# Reading a nanobody interface with ecotin

Target sequence, ecotin: MKKLLLLALLGVALTACANSPKMKPVTQNANDTAPFPNAEVGFTRYAIHLPTIANENNAKVEVIIGKEMNVDCNLQNLGGVVKQEELKGWGYSYYVVEKTFGNISTLMACPEGKNKNQFVTINHKLGLFNYNSSLPLVFYVPNDLQVKYRVWQPKSKIMQAIAE

Starting nanobody (VHH) sequence: QVQLVESGGGLVQAGGSLRLSCAASGFTSDTGRTAWFRRAPGKEREFVAAITTSGGSTYYTDSVKGRFTISRDHAKNTVSLQMNSLRPEDTAVYYCARRNRPIANNDPEYFEYWGQGTRVTVSA

Predicted complex (target, then binder):
């Protein structure tokens, strides 16, 4: 944990490098940033810690909350509510899953014996999160759920629409 | 419509007992905590006891441990506070409060719903 601190201490001797950004320790716990409360019994606190990347303003984070289930061929969602909350006195956000309502699915006829294990997710309406390596994304979820994430970055050239 | 209604306050001599009840209605979530807070004359509201909404875990401030018992009634949406061995310093208005957020915090600022309070007076 302190390897970068040793390098930073040695580097402080150079006046011309005084404006160089110091390497921040890798954040390993949400409480390194702010006093996020512990999870209630029956809930787990997850934190997404994002590494520093170039052009963070262009990146988004998809947050995926759910659990593995054996389900049929229908499109499946886990019913539930995800709310944004504020850490009092700090202005940071955290997110809570207050309740789940079980599976919500389409009603297609499915071939018998074609059930598969699938990670069934809550259709939360929070959208994509901004990529920020300085702020953990903190989620409180029931113990039977998991929090996963995926980083989105643009790869495509900006294209001109055709005027018609 | 969410509602919390306290009952059971009154006047009692030191060493006596009272049982407070908090009836809850209109709640759709079973997460979080129901708690009792109290406010003595001239003092800030302070935490007394809490129980998780599921009824699994209980918490007490140090000054009431061993004397007060918080419980949930299975038959109703009622949380009770049995107060034994009452002392004059237990004199206060007692408030029932409820939080739906699944966090382990008993600060009053995190409680979304409050009753109107019930007065407990413990005479010397």

The site on ecotin combines strand residues F43, K83, E85, L87, Y94, V96, E98 and Y140 with loop residues P37 to V41 and K88. Numbering is sequential along each chain and follows no antibody scheme.

At the start, the nanobody's CDR3 pairs its backbone with the target loop, P102 with target E40 and A104 with target N38. Binder I103 rests against target P37 and Y140, while binder R33 and R99 form salt bridges to target E40.

All structures and outcomes here are model predictions, and none has been checked by experiment. Each design is compared with its parent, the best design so far.

## 1. A104→R

What does the swap A104→R in CDR3 do?

Result: The design underperforms in silico. Alanine lies against target N38 and shares a backbone hydrogen bond with it. With arginine, the nanobody cannot be placed reliably, so contacts offer no explanation. The parent stays.

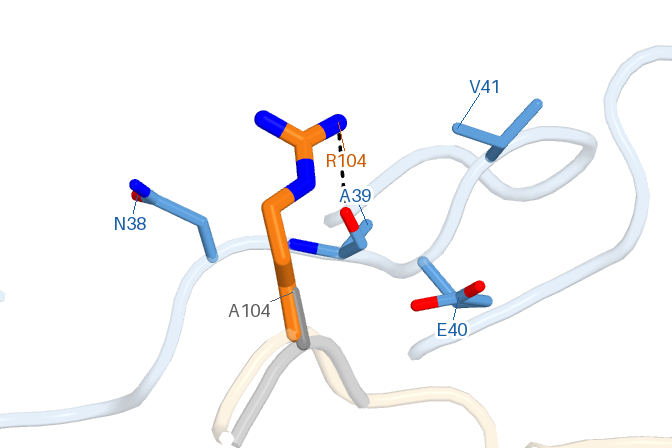
Binder swap A104→R beside target N38, A39, E40 and V41, with the old side chain gray, the new one orange and target residues blue. Throughout, dashed lines are the polar contacts of just the one model drawn; the text goes by what most predictions agree on, which may be fewer bonds.

## 2. A104→Y

How does an aromatic ring fare there, in A104→Y?

Result: This design is also inferior by the score and is dropped. Alanine's contacts with target N38 give way to an uncertain binding arrangement, leaving the cause open.

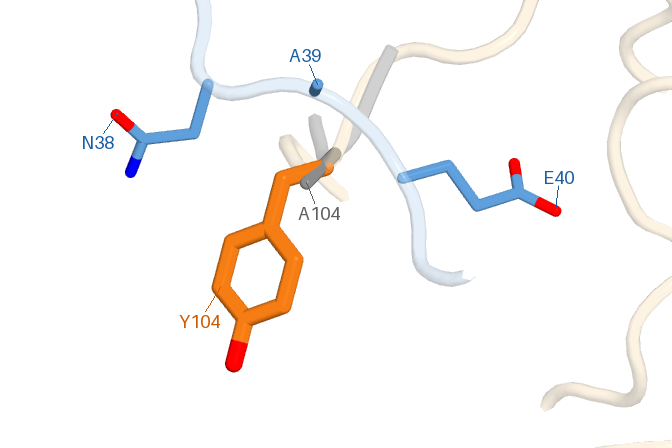
Binder swap A104→Y near target N38, A39 and E40.

## 3. D30→S/A104→R/Y110→W

What happens with D30→S/A104→R/Y110→W, spanning CDR1 and CDR3?

Result: The modelled interface improves, and this becomes the parent. Binder Y110 only grazes target L87 and Y94, whereas W110 packs against target P37 and L87. Binder R104 keeps alanine's contacts with target N38, and position 30 has no stable partner before or after. Since A104→R loses alone, the other swaps presumably matter, perhaps through tryptophan's larger nonpolar surface, but neither is isolated.

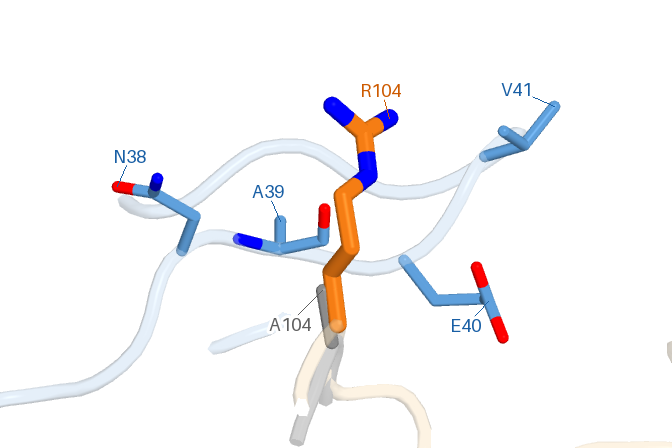
Binder swap A104→R with target N38, A39, E40 and V41.

## 4. R101→V

What follows when R101→V removes a charge from CDR3?

Result: The design outperforms its parent in silico and replaces it. Arginine makes a salt bridge to target E85 and a hydrogen bond to target Y94. Valine gives up both but sits against target E85 and V96, while binder T52 gains contact with target E40. Compact nonpolar packing seems to suit this strand surface better than charge pairing.

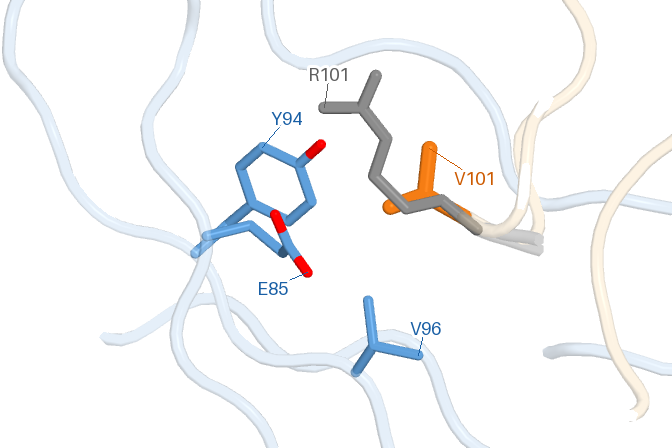
Binder swap R101→V beside target E85, Y94 and V96.

## 5. P102→L

How does the neighboring swap P102→L compare?

Result: It is far inferior by the score, so proline stays. Binder P102 contacts target F43 and V96 and bonds to the backbone of target E40; the leucine design has no dependable placement. Proline's ring may hold CDR3 in the shape these contacts require.

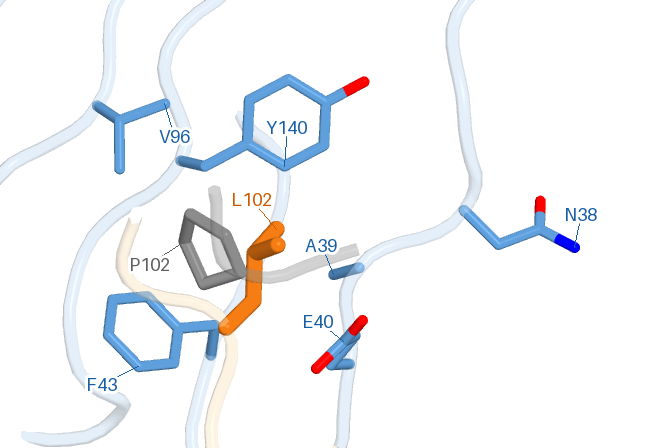
Binder swap P102→L among target N38, A39, E40, F43, V96 and Y140.

## 6. V101→K

What does V101→K do opposite target E85?

Result: The nanobody is predicted to bind more weakly, and valine is kept. Lysine forms a salt bridge with target E85 but loses target V96, and binder T52 loses its packing with target E40. As with arginine, the charge pair apparently fails to make up for the missing nonpolar contact.

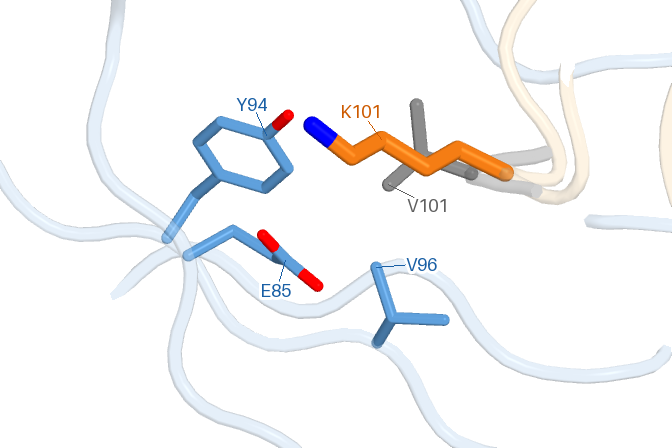
Binder swap V101→K near target E85, Y94 and V96.

## 7. V101→G

And if V101→G removes the side chain altogether?

Result: The modelled interface deteriorates sharply. Valine's packing against target E85 and V96 disappears, leaving only a glancing contact with target E98. Lost surface and a more flexible loop are both plausible causes. Valine remains.

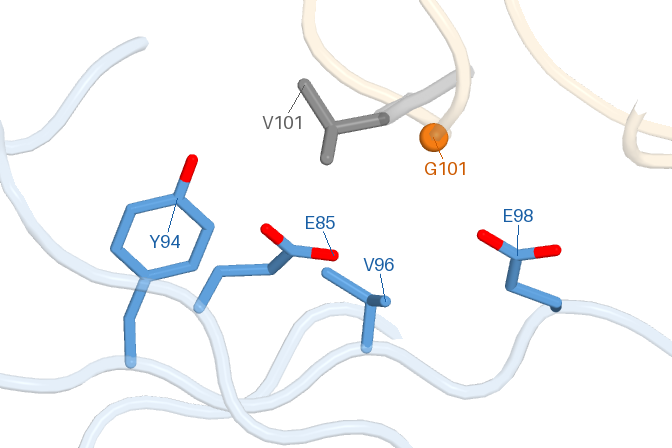
Binder swap V101→G with target E85, Y94, V96 and E98.

## 8. S29→D/T31→Q

How does CDR1 respond to S29→D/T31→Q?

Result: The pair underperforms in silico and is discarded. In the parent, binder S29 and T31 both hydrogen-bond to target E98. Binder D29 hardly reaches that residue, while Q31 still lies against target F43 and E98 but bonds instead to the backbone of target V97. The lost bonds or the added acid near a glutamate could be responsible; the swaps cannot be separated.

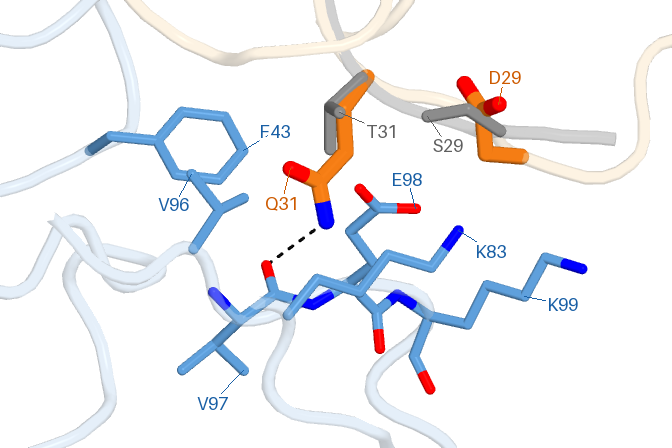
Binder swaps S29→D/T31→Q near target F43, K83, V96, V97, E98 and K99.

## 9. T31→S

What is the effect of trimming a methyl group with T31→S?

Result: The design is about level with the parent, which stays. Serine preserves threonine's packing with target F43 and E98 and its hydrogen bond to E98. It adds a backbone hydrogen bond to that glutamate, with no evident benefit.

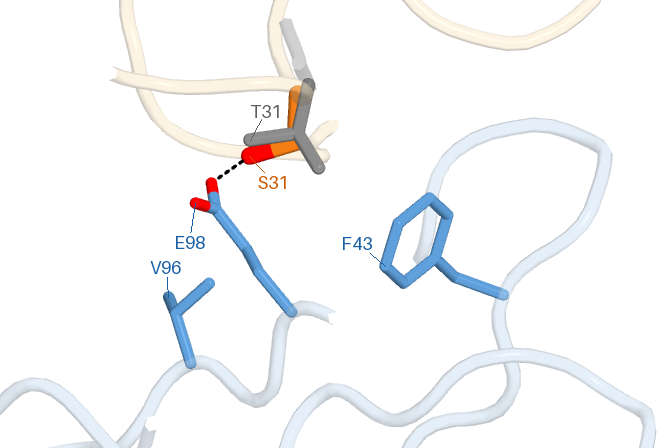
Binder swap T31→S beside target F43, V96 and E98.

## 10. S29→N/V101→D/W110→Y

What comes of S29→N/V101→D/W110→Y?

Result: Binding is predicted to be much weaker, and the parent stands. In the parent, these positions supply a hydrogen bond to target E98 and packing with target E85, V96, P37 and L87; the variant yields no trustworthy complex. Aspartate beside target E85 could be repelled, but no single swap can be blamed.

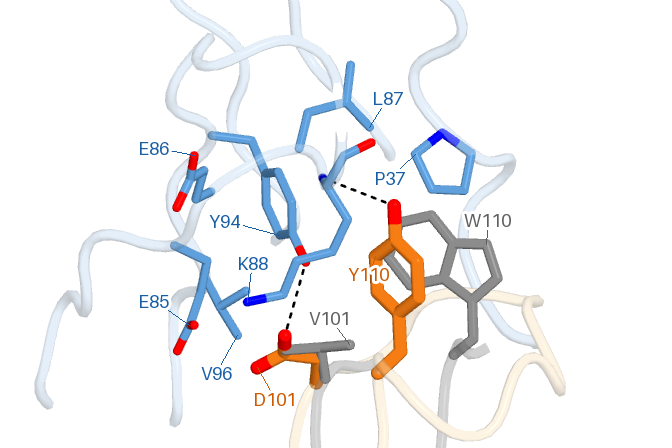
Binder swaps V101→D/W110→Y among target P37, E85, L87, Y94 and V96.

## 11. R104→T

How does the shorter, branched side chain of R104→T fare?

Result: It is inferior by the score, so arginine stays. In this parent, binder R104 lies against target N38 and E40 and hydrogen-bonds to the backbone of target A39. Threonine retains only the backbone pairing with target N38. Losing the packing against that asparagine may be the cost.

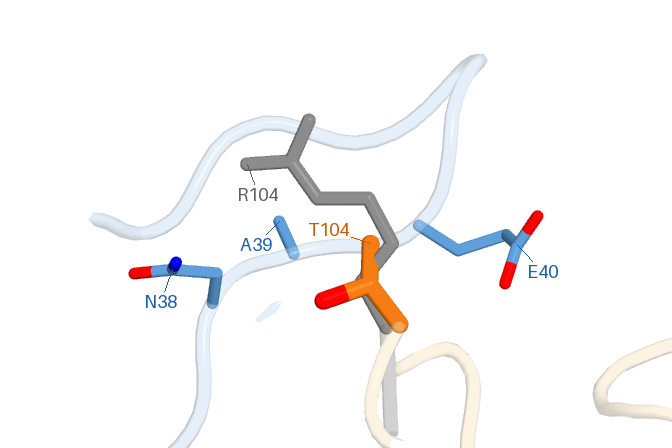
Binder swap R104→T near target N38, A39 and E40.

## 12. T31→L/P102→A

What does T31→L/P102→A do at two positions facing target F43?

Result: The design underperforms badly in silico and is set aside. The parent's contacts with target F43, V96, E98 and E40 give way to an unresolved arrangement. Removing proline is a reasonable suspect, given design 5, though binder L31 may contribute.

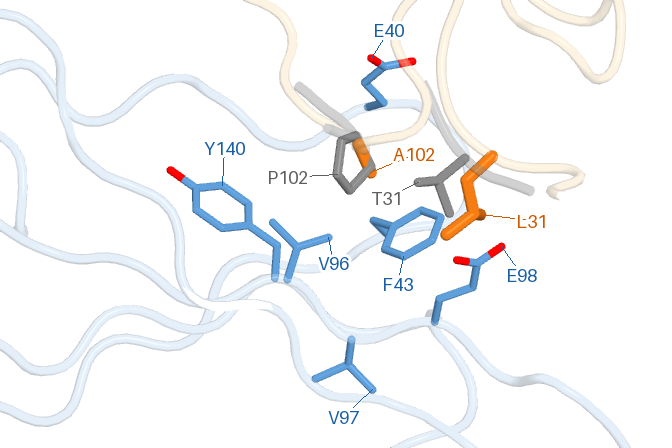
Binder swaps T31→L/P102→A with target E40, F43, V96, V97, E98 and Y140.

## 13. S30→A/T31→R/R33→Y

How does S30→A/T31→R/R33→Y in CDR1 compare?

Result: By the score it is far inferior, and none of the swaps is kept. In the parent, binder S30 only brushes target E98 and K99, T31 engages target F43 and E98, and R33 forms a salt bridge with target E40. The variant has no reliable docking. Losing that bridge or crowding position 31 might explain this.

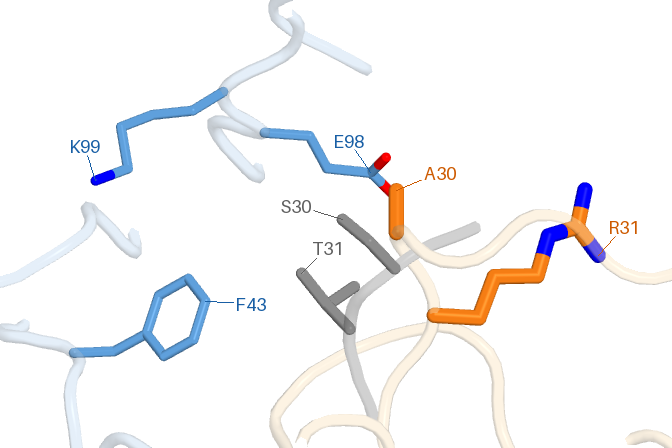
Binder swaps S30→A/T31→R, overlaid on the parent's pose, near target F43, E98 and K99.

## 14. R104→D

What happens when R104→D reverses a charge?

Result: Predicted binding is essentially unchanged, and the parent is retained. Aspartate keeps both the packing and the backbone bond with target N38. It loses the bond to target A39 and puts negative charge near target E40, while binder Y59 gains a hydrogen bond to that glutamate. These effects may offset one another, and positive charge here appears dispensable.

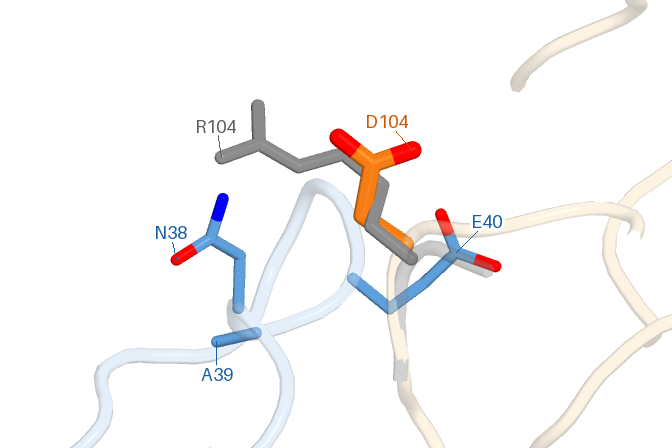
Binder swap R104→D beside target N38, A39 and E40.

## 15. T31→I

What does replacing a hydroxyl-bearing side chain through T31→I do?

Result: The design is predicted to bind more tightly and becomes the parent. Isoleucine loses the hydrogen bond to target E98 but still packs against target F43 and E98. Binder E112 also no longer sits near the like charge of target E85. Isoleucine branches as threonine does, and its extra nonpolar surface may suit the phenylalanine ring.

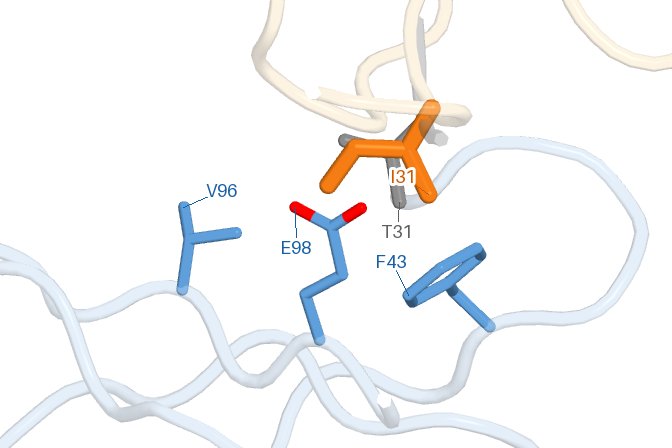
Binder swap T31→I with target F43, V96 and E98.

## 16. G55→D

How does G55→D in CDR2 affect the design?

Result: It underperforms in silico, so glycine stays. Neither residue touches ecotin consistently, and the contacts do not explain the difference.

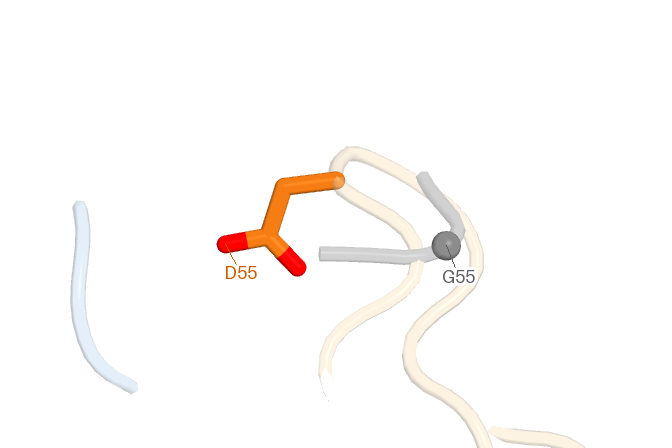
Binder swap G55→D, with no target residue near enough to be drawn.

## 17. R104→A/E112→D

What follows from R104→A/E112→D in CDR3?

Result: The design is superior by the score, and both swaps carry forward. Binder E112 has no steady partner, whereas D112 forms a salt bridge with target K88. Binder A104 loses the bond to target A39 but keeps both contacts with target N38, and binder Y59 gains a hydrogen bond to target E40. The new bridge plausibly helps, though neither swap is tested alone.

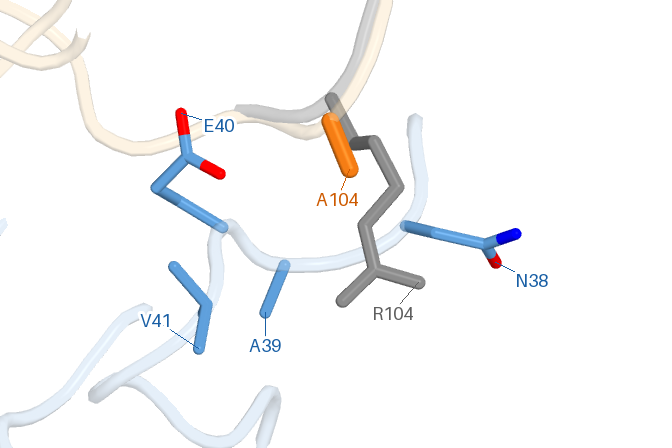
Binder swap R104→A near target N38, A39, E40 and V41.

## 18. D112→Q

What does the neutral amide of D112→Q change?

Result: The modelled interface deteriorates, and aspartate is kept. The salt bridge with target K88 disappears, and glutamine merely skims target E85. This supports the inference that the bridge contributes.

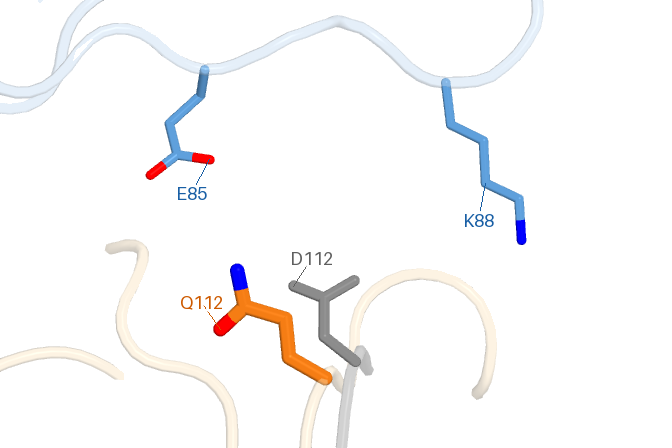
Binder swap D112→Q beside target E85 and K88.

## The resulting nanobody

Design 17 is the overall best and is far superior to the start by the score, with a confidently modelled interface. It carries D30→S/T31→I/R101→V/Y110→W/E112→D, with position 104 back at alanine.

Final sequence: QVQLVESGGGLVQAGGSLRLSCAASGFTSSIGRTAWFRRAPGKEREFVAAITTSGGSTYYTDSVKGRFTISRDHAKNTVSLQMNSLRPEDTAVYYCARRNVPIANNDPEWFDYWGQGTRVTVSA

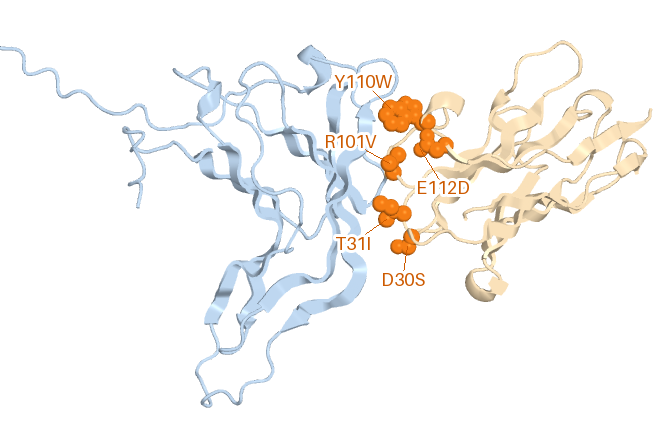
The whole final complex, with ecotin pale blue, the nanobody pale orange and side chains that differ from the start as orange spheres.

## What ecotin wants from a binder

The predictions favor a nonpolar center. Binder I31 lies against target F43, the compact V101 against target E85 and V96, and P102 against target F43, V96 and Y140. Binder I103 covers target P37 and Y140, and W110 covers target P37, L87 and Y94, although neither contribution is isolated.

Backbone bonds from binder positions 102 and 104 tie CDR3 to target E40 and N38. Alanine suffices at 104, where side-chain effects depend on the rest of the design. Around this center, the favored design uses polar partners: binder S29 and S30 for target E98, binder R33 and Y59 for target E40, and the short acidic D112 for target K88.

The predictions disfavor long positive side chains or glycine at binder position 101, replacing P102, threonine or tyrosine at 104, glutamine at 112 and aspartate at 55. They appear to favor a salt bridge to target K88, but nonpolar packing over a bridge to target E85.